The target is an HPt domain-containing protein from Pasteurellaceae, and the sequence used here may be a single domain of it. The site is a helical stretch rich in acidic side chains, together with the loop at the target's N-terminus.

Target sequence: MEYNMNKYEALGRYVEAKEELEKLQRTREIFAVKMSEQVHSLQGKGAKNLQRIASEMAETLEKFNECNEKCADLVEQVNEYAEICGRLKVS

Starting nanobody (VHH): QLQLVESGGGLVQAGGSMRLSCAASGTIFNLALGWHRQAPGKQRELVAKISVVKIDYDDSVKGRFTISRDNTKNTVYLQMNSLKVEDTAVYYCAASRLSGREFPYWGQGTQVTVSS

This is the structural model for those sequences.
Amino acid sequence: MEYNMNKYEALGRYVEAKEELEKLQRTREIFAVKMSEQVHSLQGKGAKNLQRIASEMAETLEKFNECNEKCADLVEQVNEYAEICGRLKVS
Amino acid sequence: QLQLVESGGGLVQAGGSMRLSCAASGTIFNLALGWHRQAPGKQRELVAKISVVKIDYDDSVKGRFTISRDNTKNTVYLQMNSLKVEDTAVYYCAASRLSGREFPYWGQGTQVTVSS
Repeated sequence: MEYNMNKYEALGRYVEAKEELEKLQRTREIFAVKMSEQVHSLQGKGAKNLQRIASEMAETLEKFNECNEKCADLVEQVNEYAEICGRLKVS
Repeated sequence: QLQLVESGGGLVQAGGSMRLSCAASGTIFNLALGWHRQAPGKQRELVAKISVVKIDYDDSVKGRFTISRDNTKNTVYLQMNSLKVEDTAVYYCAASRLSGREFPYWGQGTQVTVSS
């Protein structure tokens, strides 16, 4: 296993990547909260409203999934930098 | 759909050098990139892999081959030195997400033939 980056460069990249990950994690949480609200809004609704709400939930889930995939890639990125610069890994 | 196009293959004498390039149709900064090869009658094998900063080589090419990436040009390279007849193969560029386990994206391959 080889690395193509020095410790000082890796530290800068680690900080930047971790900040971006934290932003995406906050966005992912926003979608999670929105889905929770959408689930609650299903109660006491007629068929047309249920169909609309279900369609909106599917869209929100898709955005959550896209955001979560980006988070997973950034976790790997942060942790590779962490190995070089000696900082804590994330999950 | 990400597309990968290899170039730089051809004929070379044993002991010689050759550089392969792989141009991607989109950004690669969030991808792991690899070079694989398949010799006649053999299974396709990973030659070199580069993720963010980690690089891994097959033992048969360590010290002779160098993988590198240029994220601004969306290109990955394989510099091959001290070539041997045994390096004769079709070389494939491959890509995956950093969190992925397998390479879902492949180029068409470029032939490298090493003559004695």

Residues are numbered sequentially along each chain, not by an antibody scheme. All structures and outcomes were computed, and none was measured in an experiment. Each trial was built on the best design so far, called the current lead, and compared with it.

Trial 1 made the changes p.Ser51Lys/p.Tyr57Phe in the binder's CDR2, where Ser51 hydrogen-bonded to target Glu80 and Tyr57 rested against target Glu2. The pair was predicted to stabilize the complex, and this variant became the current lead. Lys51 formed salt bridges with target Glu76 and Glu80, while Phe57 only grazed Glu2. Binder Phe29 and Asn30 gained contacts with the helix, although binder Val53 and Ile55 lost backbone hydrogen bonds to the N-terminal loop. Charge pairing probably helped, but this trial alone could not separate the changes.

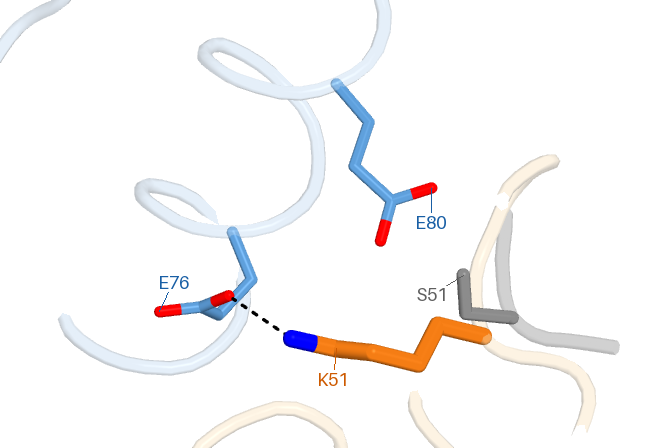
The p.Ser51Lys change beside target Glu76 and Glu80, with the old side chain gray, the new one orange and target residues blue. Throughout, dashed lines are the polar contacts of just the one model drawn; the discussion ignores those that don't recur across predictions.

Trial 2, p.Lys51Gly, removed the side chain that bridged target Glu76 and Glu80. The modelled interaction got weaker. Gly51 hardly reached Glu80, and the recently gained CDR1 contacts disappeared. This suggests that a long, positive side chain suits the acidic patch, though glycine's flexibility may also have played a part.

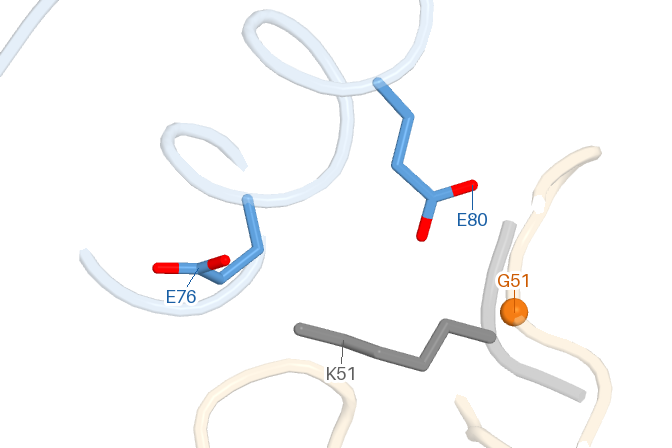
The p.Lys51Gly change near target Glu76 and Glu80.

Trial 3 made p.Leu98Ile in CDR3, where the leucine lay against target Asp73, Glu76 and Gln77. This was predicted to destabilize the complex greatly, and the binder could not be placed reliably. Isoleucine is the same size as leucine but branches closer to the backbone, so shape may have been the problem.

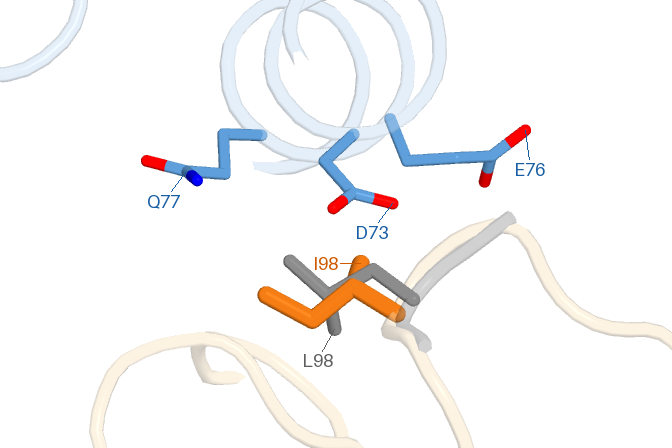
The p.Leu98Ile change with target Asp73, Glu76 and Gln77.

Trial 4 combined p.Phe29Glu/p.Ile55Thr. Phe29 in CDR1 touched target Gln77 and hydrogen-bonded to it through its backbone, while Ile55 in CDR2 only brushed target Met1 and Glu2. The modelled interaction was essentially unchanged, so the current lead stayed. Glu29 made faint contact with Gln77, and Thr55 remained as peripheral as the isoleucine. Neither original side chain seemed to contribute much.

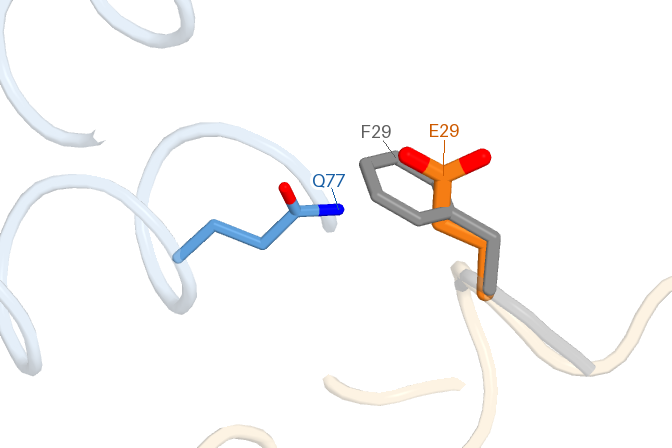
The p.Phe29Glu change next to target Gln77.

Trial 5, p.Ser99Ile, altered a CDR3 serine that sat against target Ala72 and hydrogen-bonded to target Asp73 through both backbone and side chain. The modelled interaction got much weaker, with no dependable binding position. Isoleucine lacks the hydroxyl and adds branched bulk, which plausibly prevented a close approach to the helix.

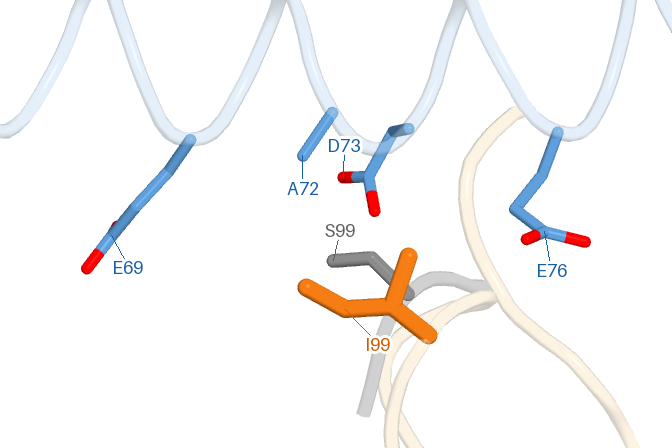
The p.Ser99Ile change among target Glu69, Ala72, Asp73 and Glu76.

Trial 6 was p.Val52Leu in CDR2. The valine nestled among target Gln77, Glu80 and Tyr81, with its backbone hydrogen-bonded to Glu80. A large destabilization was predicted. No trustworthy arrangement emerged, which suggests that this space could not take even a slightly longer side chain.

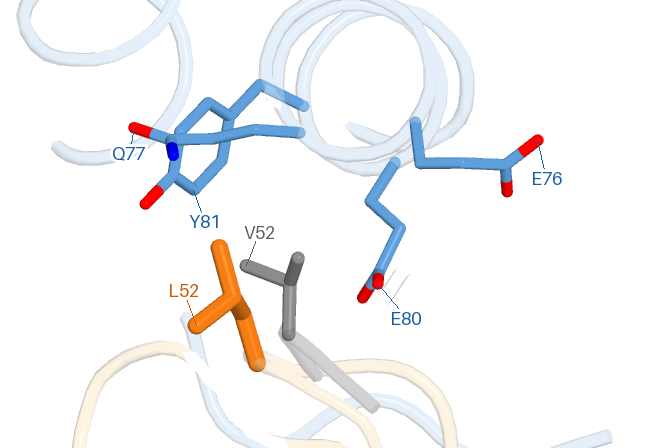
The p.Val52Leu change with target Gln77, Glu80 and Tyr81.

Trial 7, p.Phe29Leu, replaced the CDR1 ring lying against target Gln77. Predicted stability stayed about level, and the change was not kept. Leu29 scarcely met Gln77, and binder Asn30 lost its hydrogen bond to that residue. Together with trial 4, this implied that the aromatic ring was dispensable.

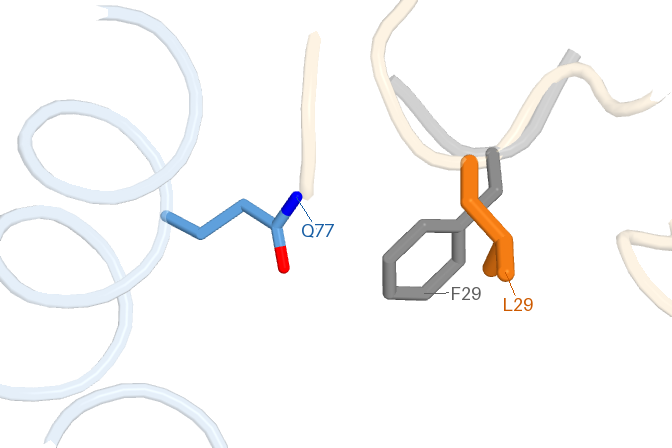
The p.Phe29Leu change beside target Gln77.

Trial 8, p.Val52Phe, put an aromatic ring where the valine contacted target Gln77, Glu80 and Tyr81. It was predicted to destabilize the complex severely. The binder had no credible placement, as might be expected if the ring overfilled a snug space.

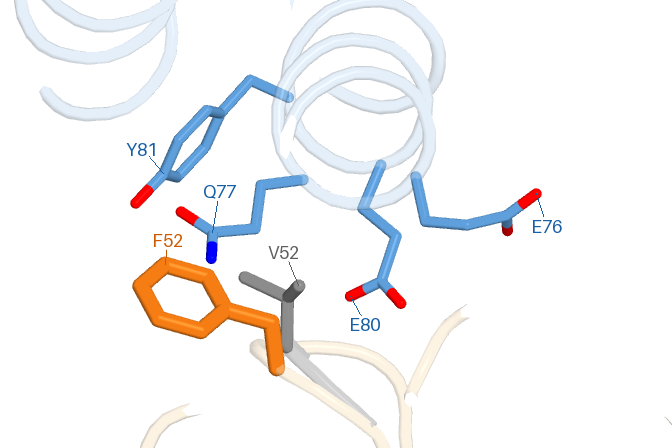
The p.Val52Phe change near target Gln77, Glu80 and Tyr81.

Trial 9 made p.Phe57Ile at a CDR2 position that only skimmed target Glu2. The modelled interaction held roughly steady, and the current lead was retained. Ile57 had no persistent target contact, and binder Lys54 no longer rested on target Tyr3. Position 57 appeared to lie at the margin of the interface.

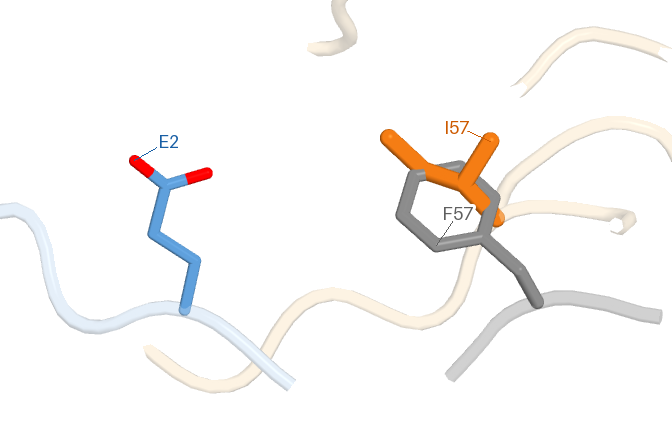
The p.Phe57Ile change with target Glu2.

Trial 10 paired p.Ile55Thr/p.Ser99Ile. Ile55 lightly touched target Met1 and Glu2, whereas Ser99 met target Ala72 and hydrogen-bonded to Asp73. The modelled interaction became far weaker, and the binder's position was uncertain. The serine change was the likely cause, since it had done similar damage alone, while Thr55 had been tolerated in trial 4.

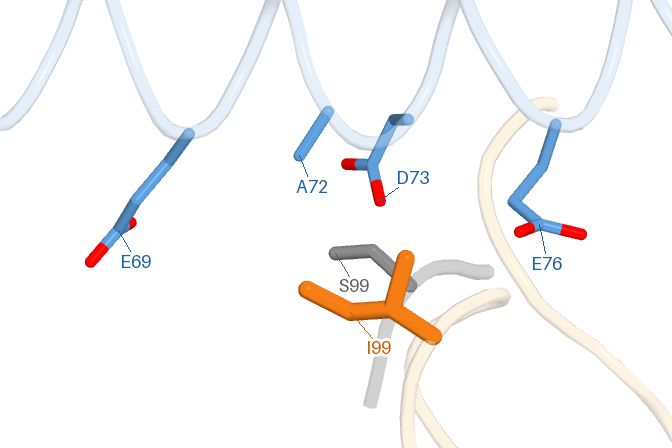
The p.Ser99Ile change beside target Glu69, Ala72, Asp73 and Glu76.

Trial 11 introduced p.Asn30Ala/p.Val52Asn. Asn30 in CDR1 touched target Asp73 and hydrogen-bonded to Gln77, and Val52 sat among target Gln77, Glu80 and Tyr81. The complex was predicted to be much less stable. Asn52 hydrogen-bonded to those same neighbours, while Ala30 contacted target Asp73 and Leu74 and made a backbone hydrogen bond to Gln77. However, the binder shifted: its Phe29 moved onto target Glu16, Ala17 and Glu20, and its Lys51 lost the salt bridge to target Glu76. New hydrogen bonds may not repay the cost of taking a polar group out of water, though neither change can be blamed alone.

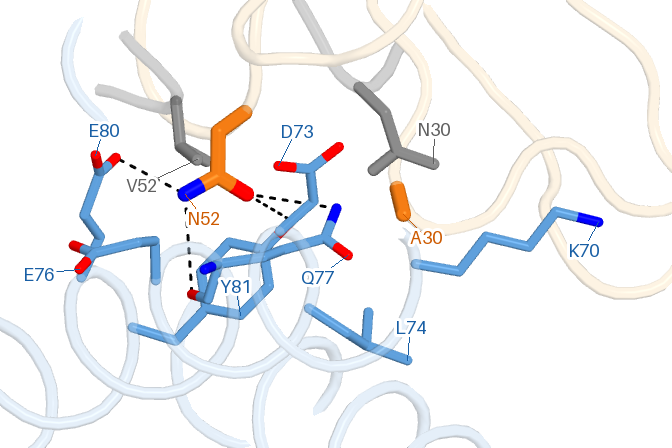
The p.Asn30Ala/p.Val52Asn changes with target Asp73, Leu74, Gln77, Glu80 and Tyr81.

Trial 12, p.Lys51Asn/p.Lys54His, replaced two CDR2 lysines. Lys51 paired with target Glu76 and Glu80. Lys54 lay along target Met1, Tyr3 and Glu80, with a salt bridge to Glu83 and a backbone hydrogen bond to Glu80. The modelled interaction weakened sharply, leaving no reliable structure. Losing positive charge opposite an acidic surface is a plausible reason, but the two effects were not separated.

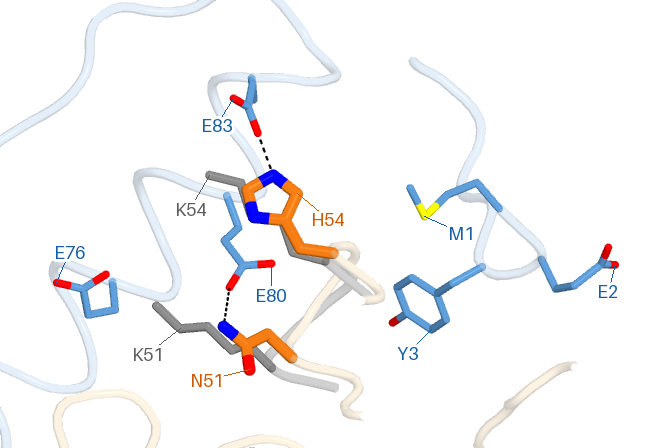
The p.Lys51Asn/p.Lys54His changes near target Met1, Tyr3, Glu76, Glu80 and Glu83.

Trial 13, p.Lys54Phe, changed only the lysine that touched target Met1, Tyr3 and Glu80 and paired with Glu83. The modelled interaction got stronger, making this variant the current lead. Phe54 kept the contacts with Met1, Tyr3 and Glu80 and also pressed against target Glu83 and Ile84. Binder Ile55 settled against target Glu2 and regained its backbone hydrogen bond there. In exchange, the Glu83 salt bridge was gone, binder Lys51 lost its bridge to Glu80, and binder Val53 left target Tyr3 and Ile84. The ring probably suited the partly nonpolar junction of loop and helix well enough to outweigh those losses.

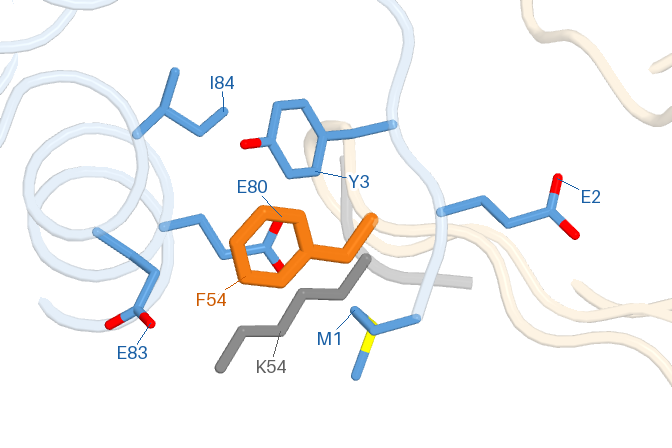
The p.Lys54Phe change among target Met1, Tyr3, Glu80, Glu83 and Ile84.

Trial 14 made p.Ile55Arg, where the isoleucine now lay against target Glu2 and shared a backbone hydrogen bond with it. This was predicted to destabilize the complex greatly. No convincing placement remained, so the contacts offer no explanation. A nearby glutamate evidently did not guarantee that arginine would fit.

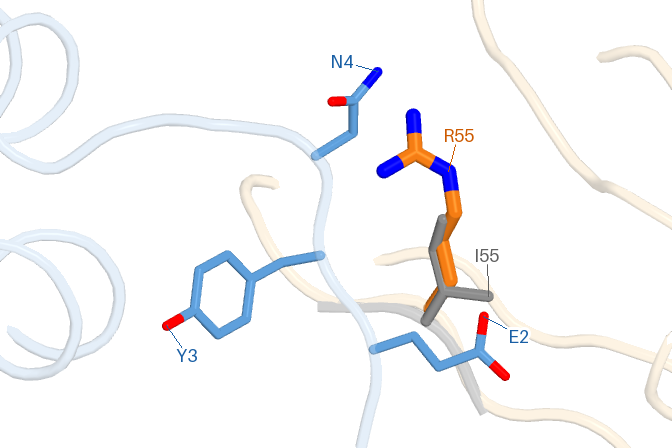
The p.Ile55Arg variant laid onto the earlier design's pose, with target Glu2, Tyr3 and Asn4.

Trial 15, p.Ser99Gly, removed the side chain that touched target Ala72 and hydrogen-bonded to Asp73. The result was a weaker modelled interaction. Gly99 kept only the backbone bond to Asp73, and binder Phe29 lost its backbone bond to target Gln77. The penalty was milder than with isoleucine, suggesting that small size preserved the fit while serine's hydroxyl added something further.

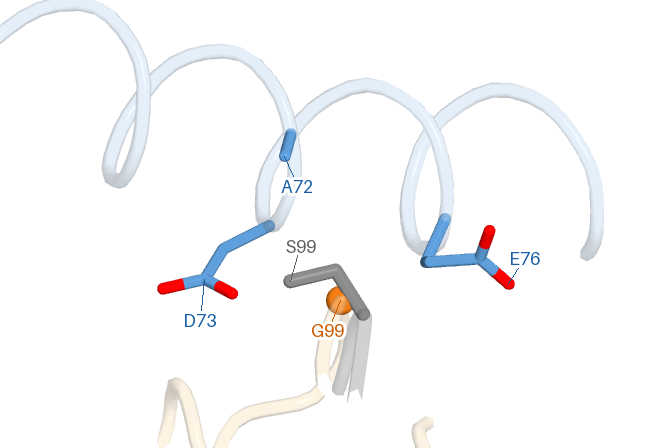
The p.Ser99Gly change with target Ala72, Asp73 and Glu76.

Trial 16 made p.Val52Tyr at the valine surrounded by target Gln77, Glu80 and Tyr81. Predicted stability fell steeply, and the binder could not be positioned with confidence. As with leucine and phenylalanine, excess bulk was the likely cause.

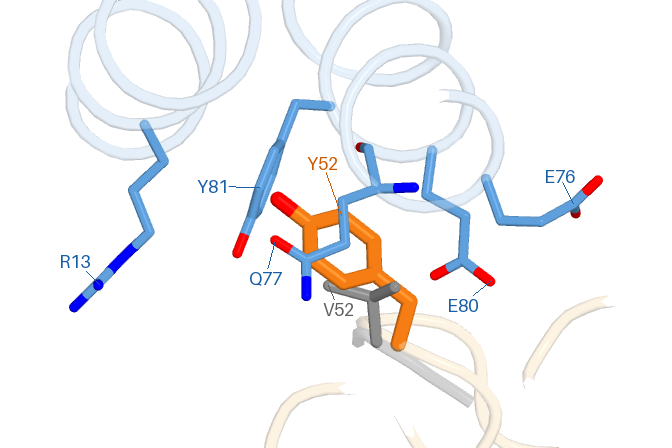
The p.Val52Tyr variant overlaid on the earlier design's pose, near target Gln77, Glu80 and Tyr81.

Trial 17 combined p.Phe54Lys/p.Ser99Trp. Phe54 spanned target Met1, Tyr3, Glu80, Glu83 and Ile84, and Ser99 met target Ala72 and Asp73. The modelled interaction got far weaker, with no well-defined complex. Lysine had worked at position 54 in earlier leads, albeit less well, so the bulky tryptophan probably added to the loss, although it was not tested alone.

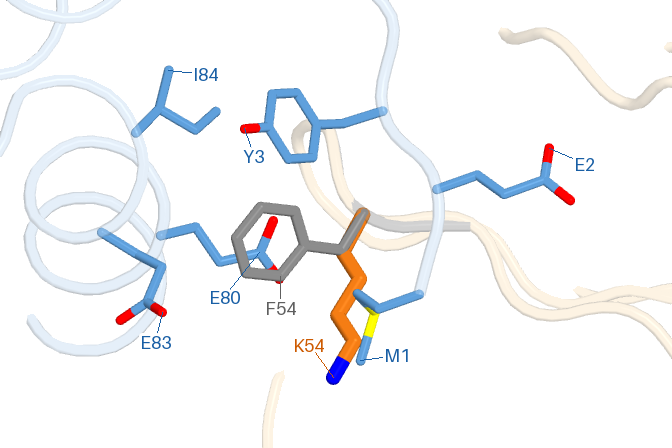
The p.Phe54Lys change laid onto the earlier design's pose, with target Met1, Tyr3, Glu80, Glu83 and Ile84.

Trial 18 made p.Val52Asn/p.Val53Lys in CDR2. Val52 contacted target Gln77, Glu80 and Tyr81, Val53 touched target Met5, and both backbones hydrogen-bonded to Glu80. The pair was predicted to destabilize the complex heavily, and no dependable arrangement was found. Polar side chains may have disrupted the close fit of both valines, but their shares are unknown.

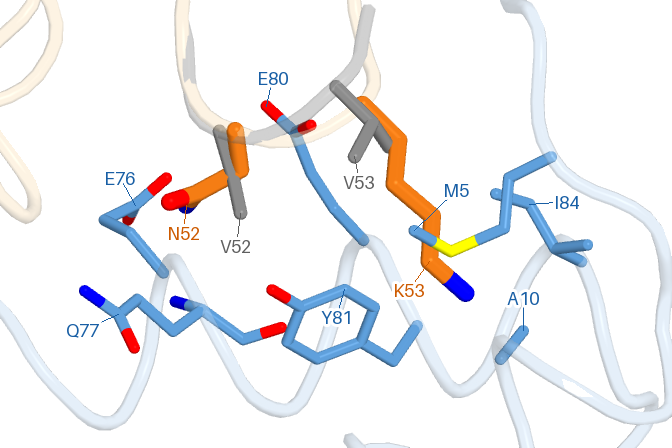
The p.Val52Asn/p.Val53Lys variant overlaid on the earlier design's pose, with target Met5, Gln77, Glu80, Tyr81 and Ile84.

The best design overall came from trial 13 and carried p.Ser51Lys/p.Lys54Phe/p.Tyr57Phe. Its modelled interaction was far stronger than that of the starting nanobody, and its interface was predicted with moderate confidence.

Final sequence: QLQLVESGGGLVQAGGSMRLSCAASGTIFNLALGWHRQAPGKQRELVAKIKVVFIDFDDSVKGRFTISRDNTKNTVYLQMNSLKVEDTAVYYCAASRLSGREFPYWGQGTQVTVSS

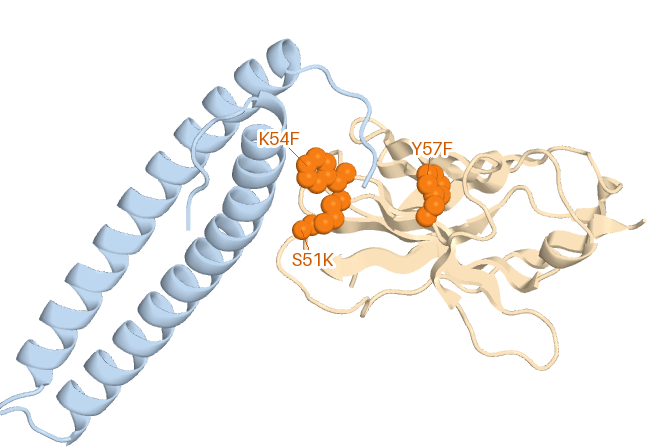
The whole final complex, with the target pale blue, the binder pale orange and the side chains that differ from the start as orange spheres.

Against this target, the predictions favor a binder whose CDR2 holds the helix around target Glu80 and reaches the N-terminal loop. That means lysine at binder position 51 facing target Glu76, a compact valine at 52, and phenylalanine at 54 covering the junction of loop and helix. In CDR3 they favor leucine at 98 and a small hydrogen-bonding serine at 99, both against target Asp73. Binder Arg97 formed salt bridges with target Glu69 and Asp73 but was never varied, and binder positions 30 and 53 were changed only alongside 52.

Binder positions 29 and 57 tolerated the replacements tried. The predictions argue against larger side chains at 52 or 99, glycine at 51 or 99, isoleucine at 98 and arginine at 55. They also disfavor asparagine at 52, though that evidence came only from paired changes.